# Fitting a nanobody to the helices of CHCHD7

How does a binder cover greasy side chains while satisfying the charged and polar groups beside them? That is the problem at this mostly helical site on mammalian coiled-coil-helix-coiled-coil-helix domain-containing protein 7 (CHCHD7).

Target sequence: MPMVTRRLRDPDINPCLSESDASTRCMDENNYDRERCSSYFLKYKNCRRFWNSVMIQRRQNGVQPSMPTAAERDEILGAMQKMPY

Starting nanobody: QVQLQESGGGLVQAGGSLRLSCTTSGFTFNTPIISWFRQAPGEEREFVGAILLDVPFKDYADSVEGRFTISRDNAKNTFYLQMNSLKTEDTAVYYCARANRPKGPAANPEAYGVWGQGTQVTVSS

Computed backbone of the complex, before any changes:
């Protein structure tokens, strides 16, 4: 399923779609050499860690939705001086 | 009616420390933001730092990073600015500010709808 599968993924549910896609593209472009793509895997992992920690904190405080939507995530990141991942 | 009350300002020698407090009422939105700004006479308000509630991340101005720390108390109604290694250029009126949600960079004072009245910090040489 080439380009069509990207439109079936819901960005309001999955916070790290672009990071996942970037790591997949790196592997495709580098003959699946994982060492050449390690920075992309790390960025994806850190992205998931960050938004999961936000989700956990919001759940504990009764905030809904616990995983921020795409628009909420853009507002949160837009407030920050430095990218958290 | 949302109100902000700063306290803890005073006179301190350079190299010393102070802790400012900002007390506020409850929050009505999902990602409130609390920030500290400061203003010396004849200057514009300068961003000091911000905390986003329910997000494990804080931002600081380069001029204070490593010396100042924002924290929140356990009852979650009071925010602190711990100021260490104070310099004479830190002399200013310090304000806390609040927004119900982020609206652009935290360093932009236009992002905030509620401001405290300020507390004076004076650092002597």
């Amino acid at each position: 399923m080439p380009m069509v599968t990207r439109r079936l993924r819901d960005p309001d549910i999955n916070p790290c779609l672009s990071e996942s896609d970037a790591s997949t593209r790196c592997m495709d472009e580098n003959n699946y050499d994982r060492e050449r793509c390690s920075s992309y895997f790390l960025k994806y992992k850190n992205c998931r860690r960050f938004w999961n920690s936000v989700m956990i904190q919001r759940r504990q405080n009764g905030v809904q939705p616990s995983m921020p939507t795409a628009a909420e995530r853009d507002e949160i990141l837009g407030a920050m001086q430095k990218m958290p991942y | 009616q949302v109100q902000l009350q700063e306290s803890g300002g005073g006179l301190v020698q350079a190299g010393g420390s102070l802790r400012l407090s900002c007390t506020t009422s409850g929050f009505t939105f999902n990602t409130p933001i609390i920030s500290w700004f400061r203003q010396a006479p004849g200057e514009e308000r300068e961003f000091v730092g911000a905390i986003l509630l329910d997000v494990p991340f804080k931002d600081y101005a380069d001029s204070v990073e490593g010396r100042f720390t924002i924290s929140r108390d356990n009852a979650k109604n009071t925010f602190y600015l711990q100021m260490n290694s104070l310099k004479t250029e830190d002399t200013a009126v310090y304000y806390c500010a609040r927004a119900n949600r982020p609206k652009g960079p935290a360093a932009n004072p236009e992002a905030y709808g509620v401001w405290g009245q300020g507390t004076q910090v004076t650092v002597s040489s």

Structures and outcomes alike are computed predictions, with no lab measurement. Numbering is sequential along each chain, and residues are the nanobody's unless marked as the target's.

Initially, CDR1 hydrogen-bonds to target R58 and E72, CDR2 covers target V54, I76 and M80, and CDR3 meets target E75 and A79. Each variant is built on, and compared with, the best design so far.

## T31W and G104N

What do T31W and G104N do to predicted binding? They impair it severely, leaving no reliable pose. In CDR1, T31 originally hydrogen-bonds to target R58 and touches target I76, while CDR3's G104 skims target G78 and A79. Either larger replacement might crowd the interface.

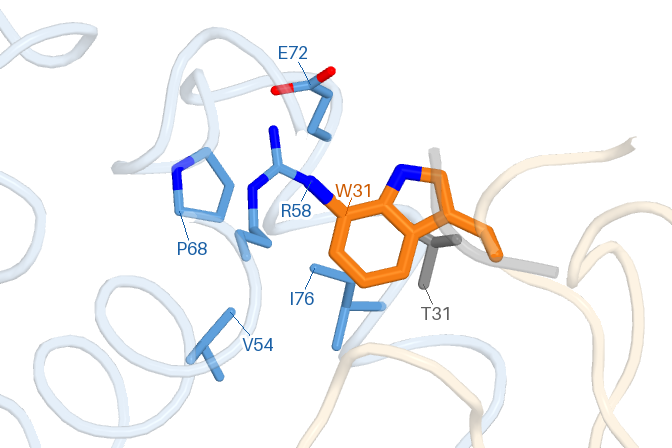
T31W (old side chain gray, new orange) beside target R58, E72 and I76 (blue). Each close-up shows one of several predicted models, with close polar atoms joined by dashes; the description keeps to bonds found in a majority of the models.

## N30L and R101E

Do N30L and R101E raise, lower or preserve predicted binding? They lower it sharply, and placement becomes uncertain. Leucine cannot reproduce N30's side-chain hydrogen bonding, here to target E72. Glutamate reverses the charge behind R101's salt bridge with target E75, plausibly adding repulsion.

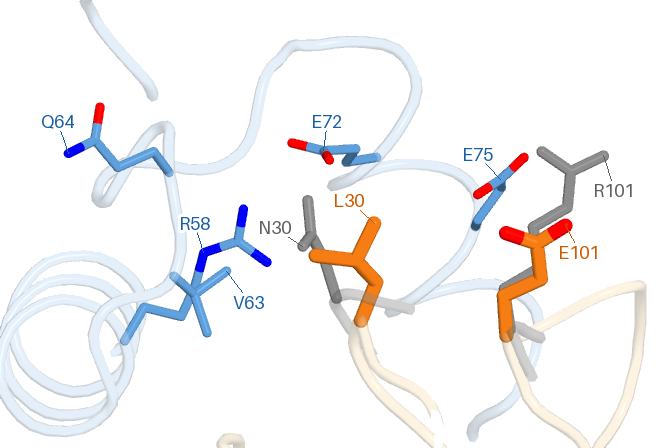
N30L and R101E with target V63, E72 and E75.

## N30G, D54G, R101Q and P102L

Are N30G, D54G, R101Q and P102L likely to make the binder stickier? No, it is predicted to be far less sticky, without a convincing pose. Polar partners for target E72, N61 and E75 change across all three loops, obscuring individual effects.

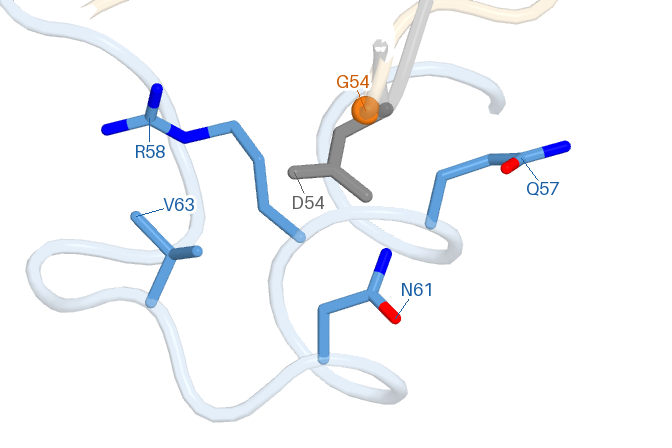
D54G near target Q57, R58 and N61.

## L52I and F57Y

What's the binding outcome of L52I and F57Y in CDR2? A predicted improvement, and both carry forward. Y57 keeps the contact with target M80 but loses target P84, while I52 only grazes target I76. The benefit may be indirect: D54 now rests against target Q57, and P56 against target F50.

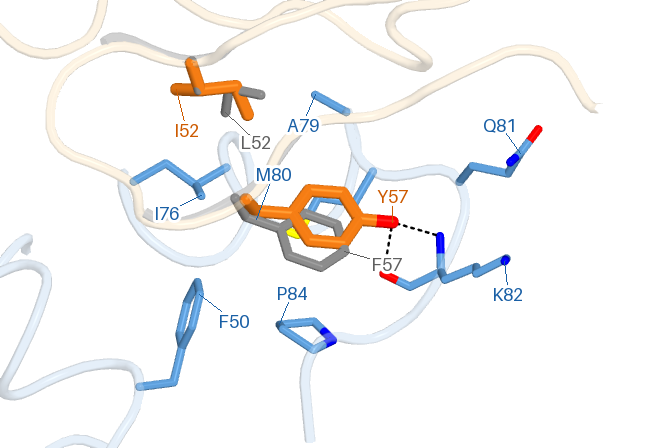
L52I and F57Y with target I76, M80 and P84.

## N30G and P102Y

Could N30G and P102Y cost the binder some grip? Yes, the modelled grip loosens greatly. Glycine gives up the hydrogen bond to target E72, while tyrosine keeps proline's contacts with target E75 and A79. T31, D54 and P56 each lose a partner, suggesting a wider shift.

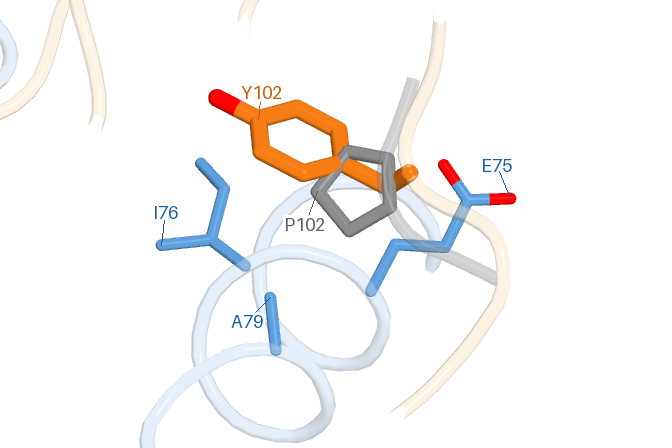
P102Y beside target E75, I76 and A79.

## P102Y and P105R

What happens with P102Y and P105R? Predicted binding decreases steeply. R105 gains a hydrogen bond to target M80's backbone, but Y102 loses target A79 and T31 loses target I76. Replacing both prolines may loosen CDR3 in this sequence context.

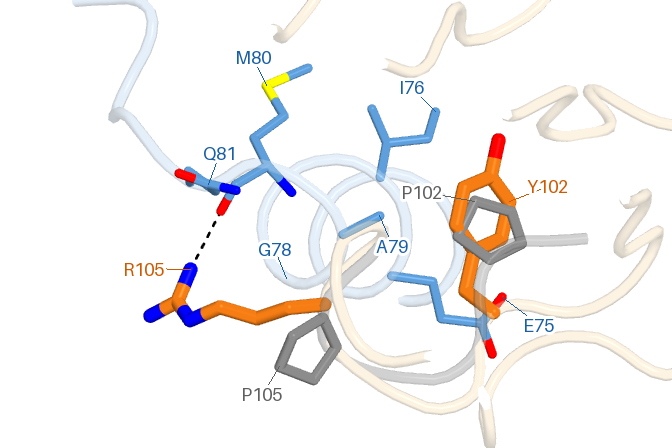
P102Y and P105R with target E75, A79 and M80.

## I52L, V55I, D59Y and P105D

How do I52L, V55I, D59Y and P105D affect predicted binding? They impair it badly, and no trustworthy pose emerges. Beforehand, V55 nestles among target F50, V54 and I76, and D59 hydrogen-bonds to target Q81. Extra bulk could disturb either CDR2 contact.

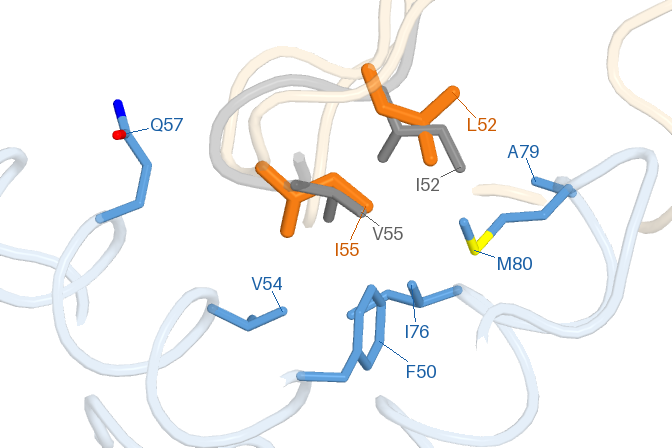
V55I and I52L near target F50, V54 and I76.

## D54N and A107S

Consider D54N and A107S: does predicted binding rise, fall or hold? It rises, and both are kept. Neutral N54 retains the hydrogen bond to target N61 while shedding contacts with target Q57 and R58. New hydrogen bonds join V55's backbone to target Q57 and N30 to target Q64's backbone, perhaps explaining the gain. CDR3's S107 makes no lasting contact but could contribute indirectly.

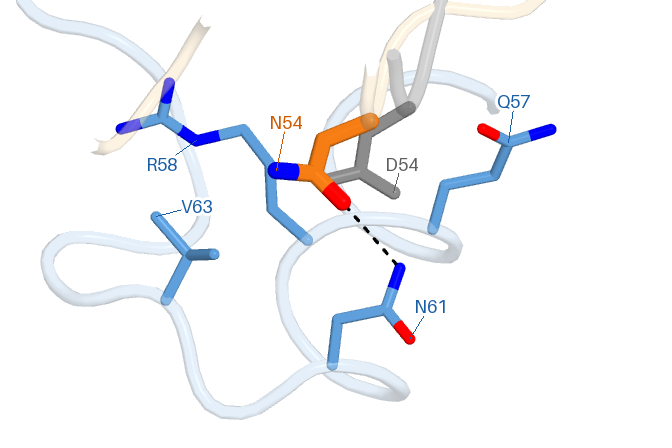
D54N with target Q57, R58 and N61.

## I52V, V55I, P56Y and P102S

Should I52V, V55I, P56Y and P102S make the binder stickier? No, far weaker binding is expected, with no dependable pose. The variant replaces P56 against target V54 and Q57, and P102 against target E75 and A79. It also enlarges V55, so altered loop shape and crowding are both plausible.

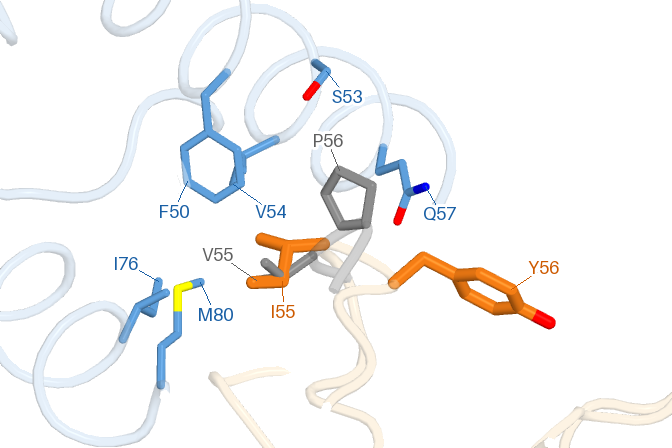
V55I and P56Y, laid onto the earlier pose, near target F50, V54 and Q57.

## N30G, P32L, P102Y and P105R

What comes of combining N30G, P32L, P102Y and P105R? Predicted binding improves, making this the best design so far. Y102 now lies across target E72, E75 and I76, a mixed surface suited to a ring with a polar tip. In CDR2, I52, N54 and P56 gain target M80, R58 and F50, respectively. Meanwhile, N30's hydrogen bonds and R101's salt bridge disappear, and R105 only brushes the target.

Three of these substitutions fared poorly in earlier pairs. L32 makes no stable contact but may reshape CDR1, or the inherited D54N and A107S may matter. The contacts cannot settle this.

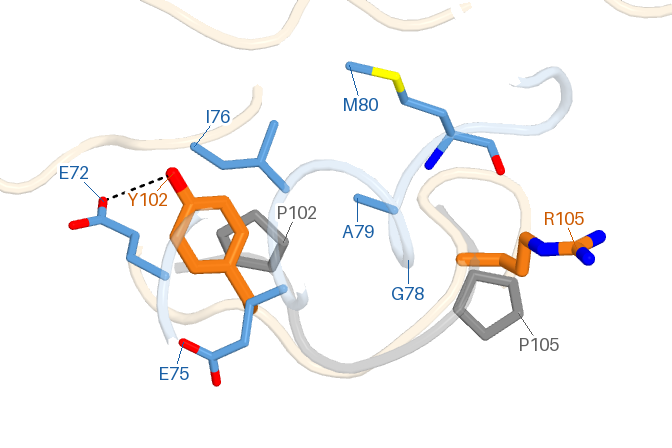
P102Y and P105R with target E72, E75, I76 and M80.

## N54H, V55D, Y57Q and G104H

Could N54H, V55D, Y57Q and G104H weaken the grip? Yes, the predicted grip slackens drastically, and the pose is unresolved. Aspartate puts charge where V55 meets hydrophobic target F50, V54 and I76, and glutamine removes the ring against target M80. Either could be costly.

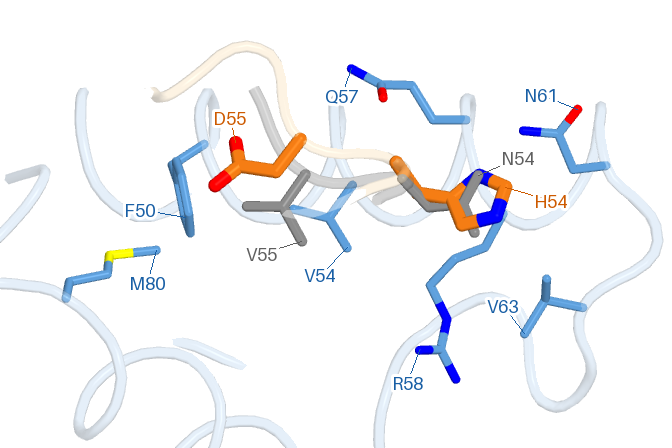
N54H and V55D, laid onto the earlier pose, near target F50, V54 and N61.

## V55I and A106W

What happens if V55I and A106W go in? Computed binding drops sharply, with no credible placement. A106's backbone hydrogen-bonds to that of target A79, an approach that may leave little room for tryptophan. Every V55I variant so far fares badly, though none isolates it.

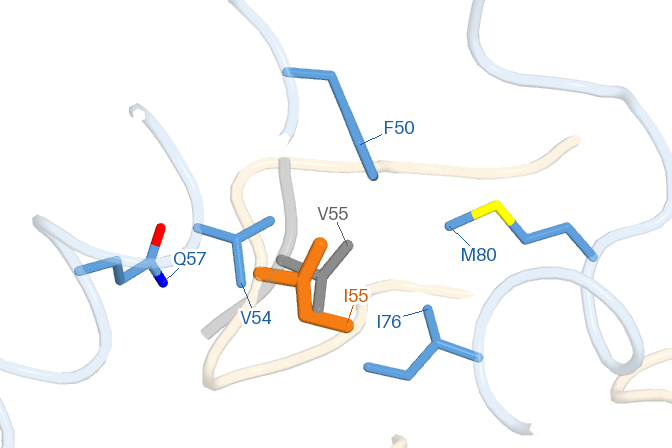
V55I among target F50, V54 and I76.

## N54E, D59N, G104L and A106F

What do N54E, D59N, G104L and A106F do to predicted binding? They impair it heavily, leaving the pose uncertain. The first two alter hydrogen-bond partners of target N61 and Q81. The others add bulk near target A79, possibly pushing CDR3 away.

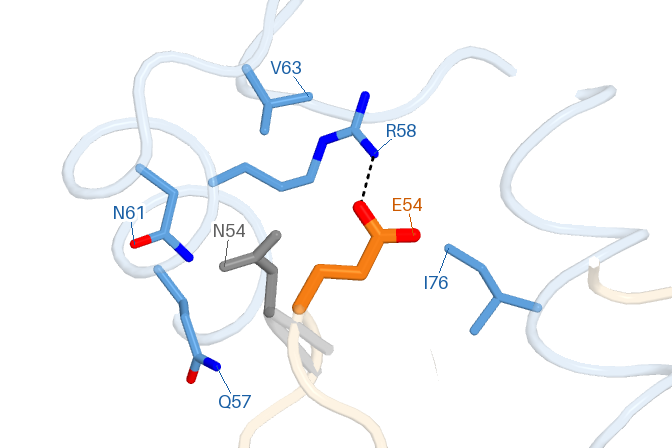
N54E beside target Q57, R58 and N61.

## N54Y and V55F

Do N54Y and V55F raise, lower or preserve predicted affinity? They lower it greatly. F55 keeps valine's partners and adds target M80, which I52 loses. Y54 touches target N61 without the former hydrogen bond, and Y57's bond to target Q81's backbone disappears. The rings seem to fit at the expense of polar pairing.

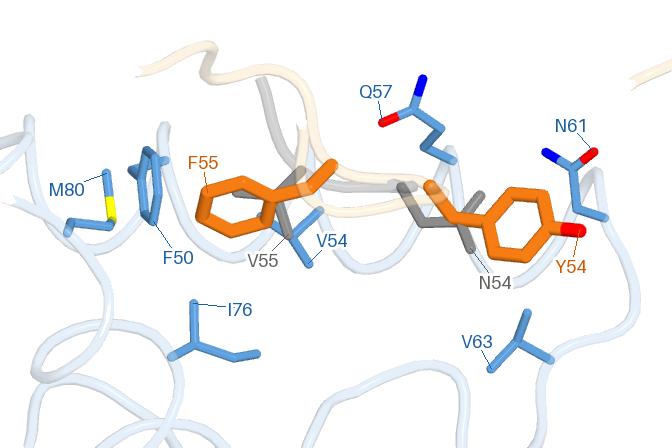
N54Y and V55F with target F50, N61 and M80.

## L53P and P56G

Are L53P and P56G likely to make the binder stickier? No, it is predicted to be less sticky. P53 merely grazes target Q57, while G56 trades packing against target F50 for a backbone hydrogen bond to target Q57. D59's hold on target Q81 shrinks as R105 reaches it. Moving the proline may reshape CDR2.

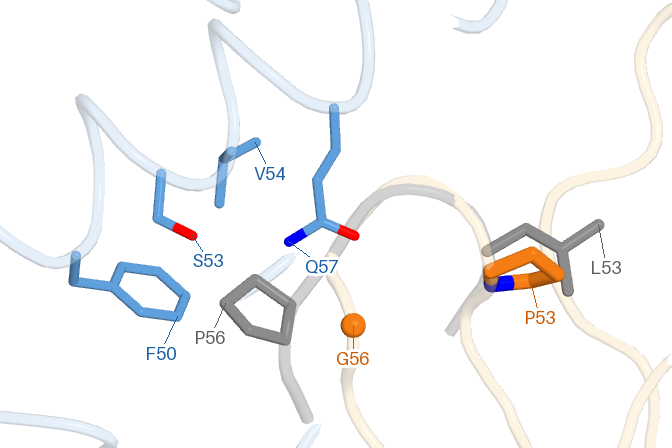
L53P and P56G near target F50 and Q57.

## Y102F and G104Y

What's the outcome of Y102F and G104Y? A reduction in predicted binding. Without its hydroxyl, the ring at 102 exchanges target E72 for target A79, which Y104 hardly reaches. D59 also loses a hydrogen bond to target Q81's side chain. The hydroxyl may help, but G104Y could share responsibility.

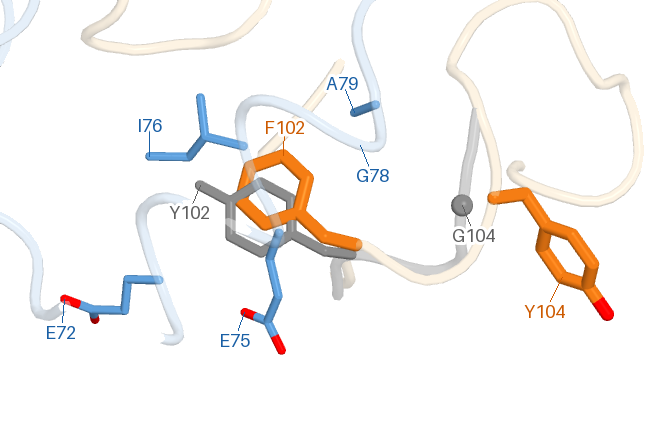
Y102F and G104Y with target E72, E75 and A79.

## I52L, P56G, Y57R and P109L

Could I52L, P56G, Y57R and P109L cost some grip? No, the modelled grip stays about the same, and the variant is not adopted. R57 covers target F50 and M80, perhaps replacing packing lost at 52 and 56. V55 loses contacts, framework F47 gains target Q81, and CDR3's L109 makes no regular contact.

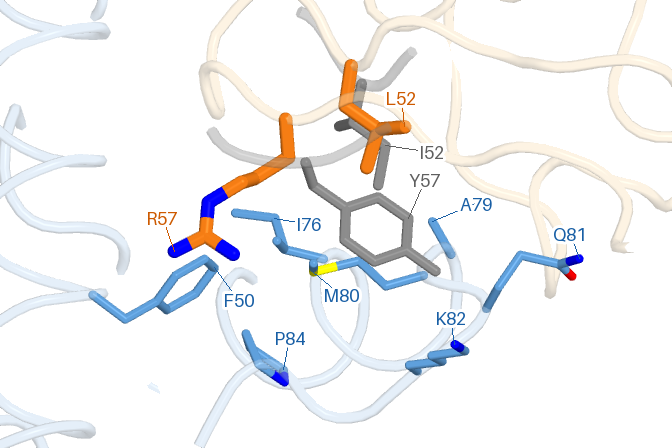
Y57R and I52L near target F50, I76 and M80.

## I52V, D59L, Y102F and G104A

What happens with I52V, D59L, Y102F and G104A? Predicted binding decreases sharply. L59 touches target M80 and Q81 but cannot supply aspartate's hydrogen bonds, a plausible cost. V52 loses target M80, F102 loses target E72, and A104 remains peripheral.

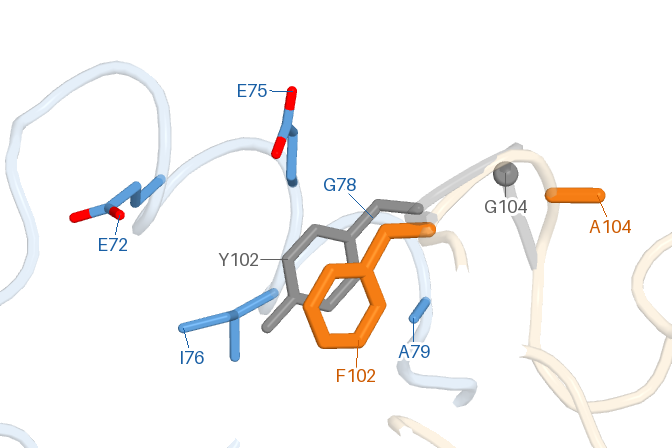
Y102F and G104A with target E72, E75 and A79.

## What the predictions favor

The best design overall carries N30G, P32L, L52I, D54N, F57Y, P102Y, P105R and A107S. Its interface is confidently modelled, and its predicted binding is far better than the start's.

Final sequence: QVQLQESGGGLVQAGGSLRLSCTTSGFTFGTLIISWFRQAPGEEREFVGAIILNVPYKDYADSVEGRFTISRDNAKNTFYLQMNSLKTEDTAVYYCARANRYKGRASNPEAYGVWGQGTQVTVSS

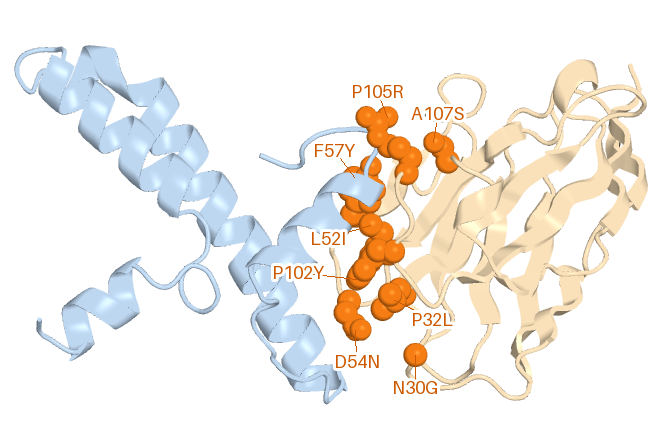
The final complex, with target pale blue, binder pale orange and substituted side chains as orange spheres.

Because substitutions always come in groups, individual preferences are inferences. The predictions favor a compact hydrophobic CDR2 center: V55 among target F50, V54 and I76, supported by I52 and P56. Position 57 needs enough reach to cover target M80, as tyrosine or arginine has.

Around that center, they favor short polar side chains, with N54 hydrogen-bonding to target N61 and D59 to target Q81. In CDR3, they favor small residues at 104 and 106, where the backbone meets target A79. Y102 suits target E72, E75 and I76, though it appears beneficial only alongside its companion substitutions.

They argue against bulk or charge at 55, large side chains at 54, 104 and 106, and trading the hydrogen bonds at 59 for hydrophobic contact.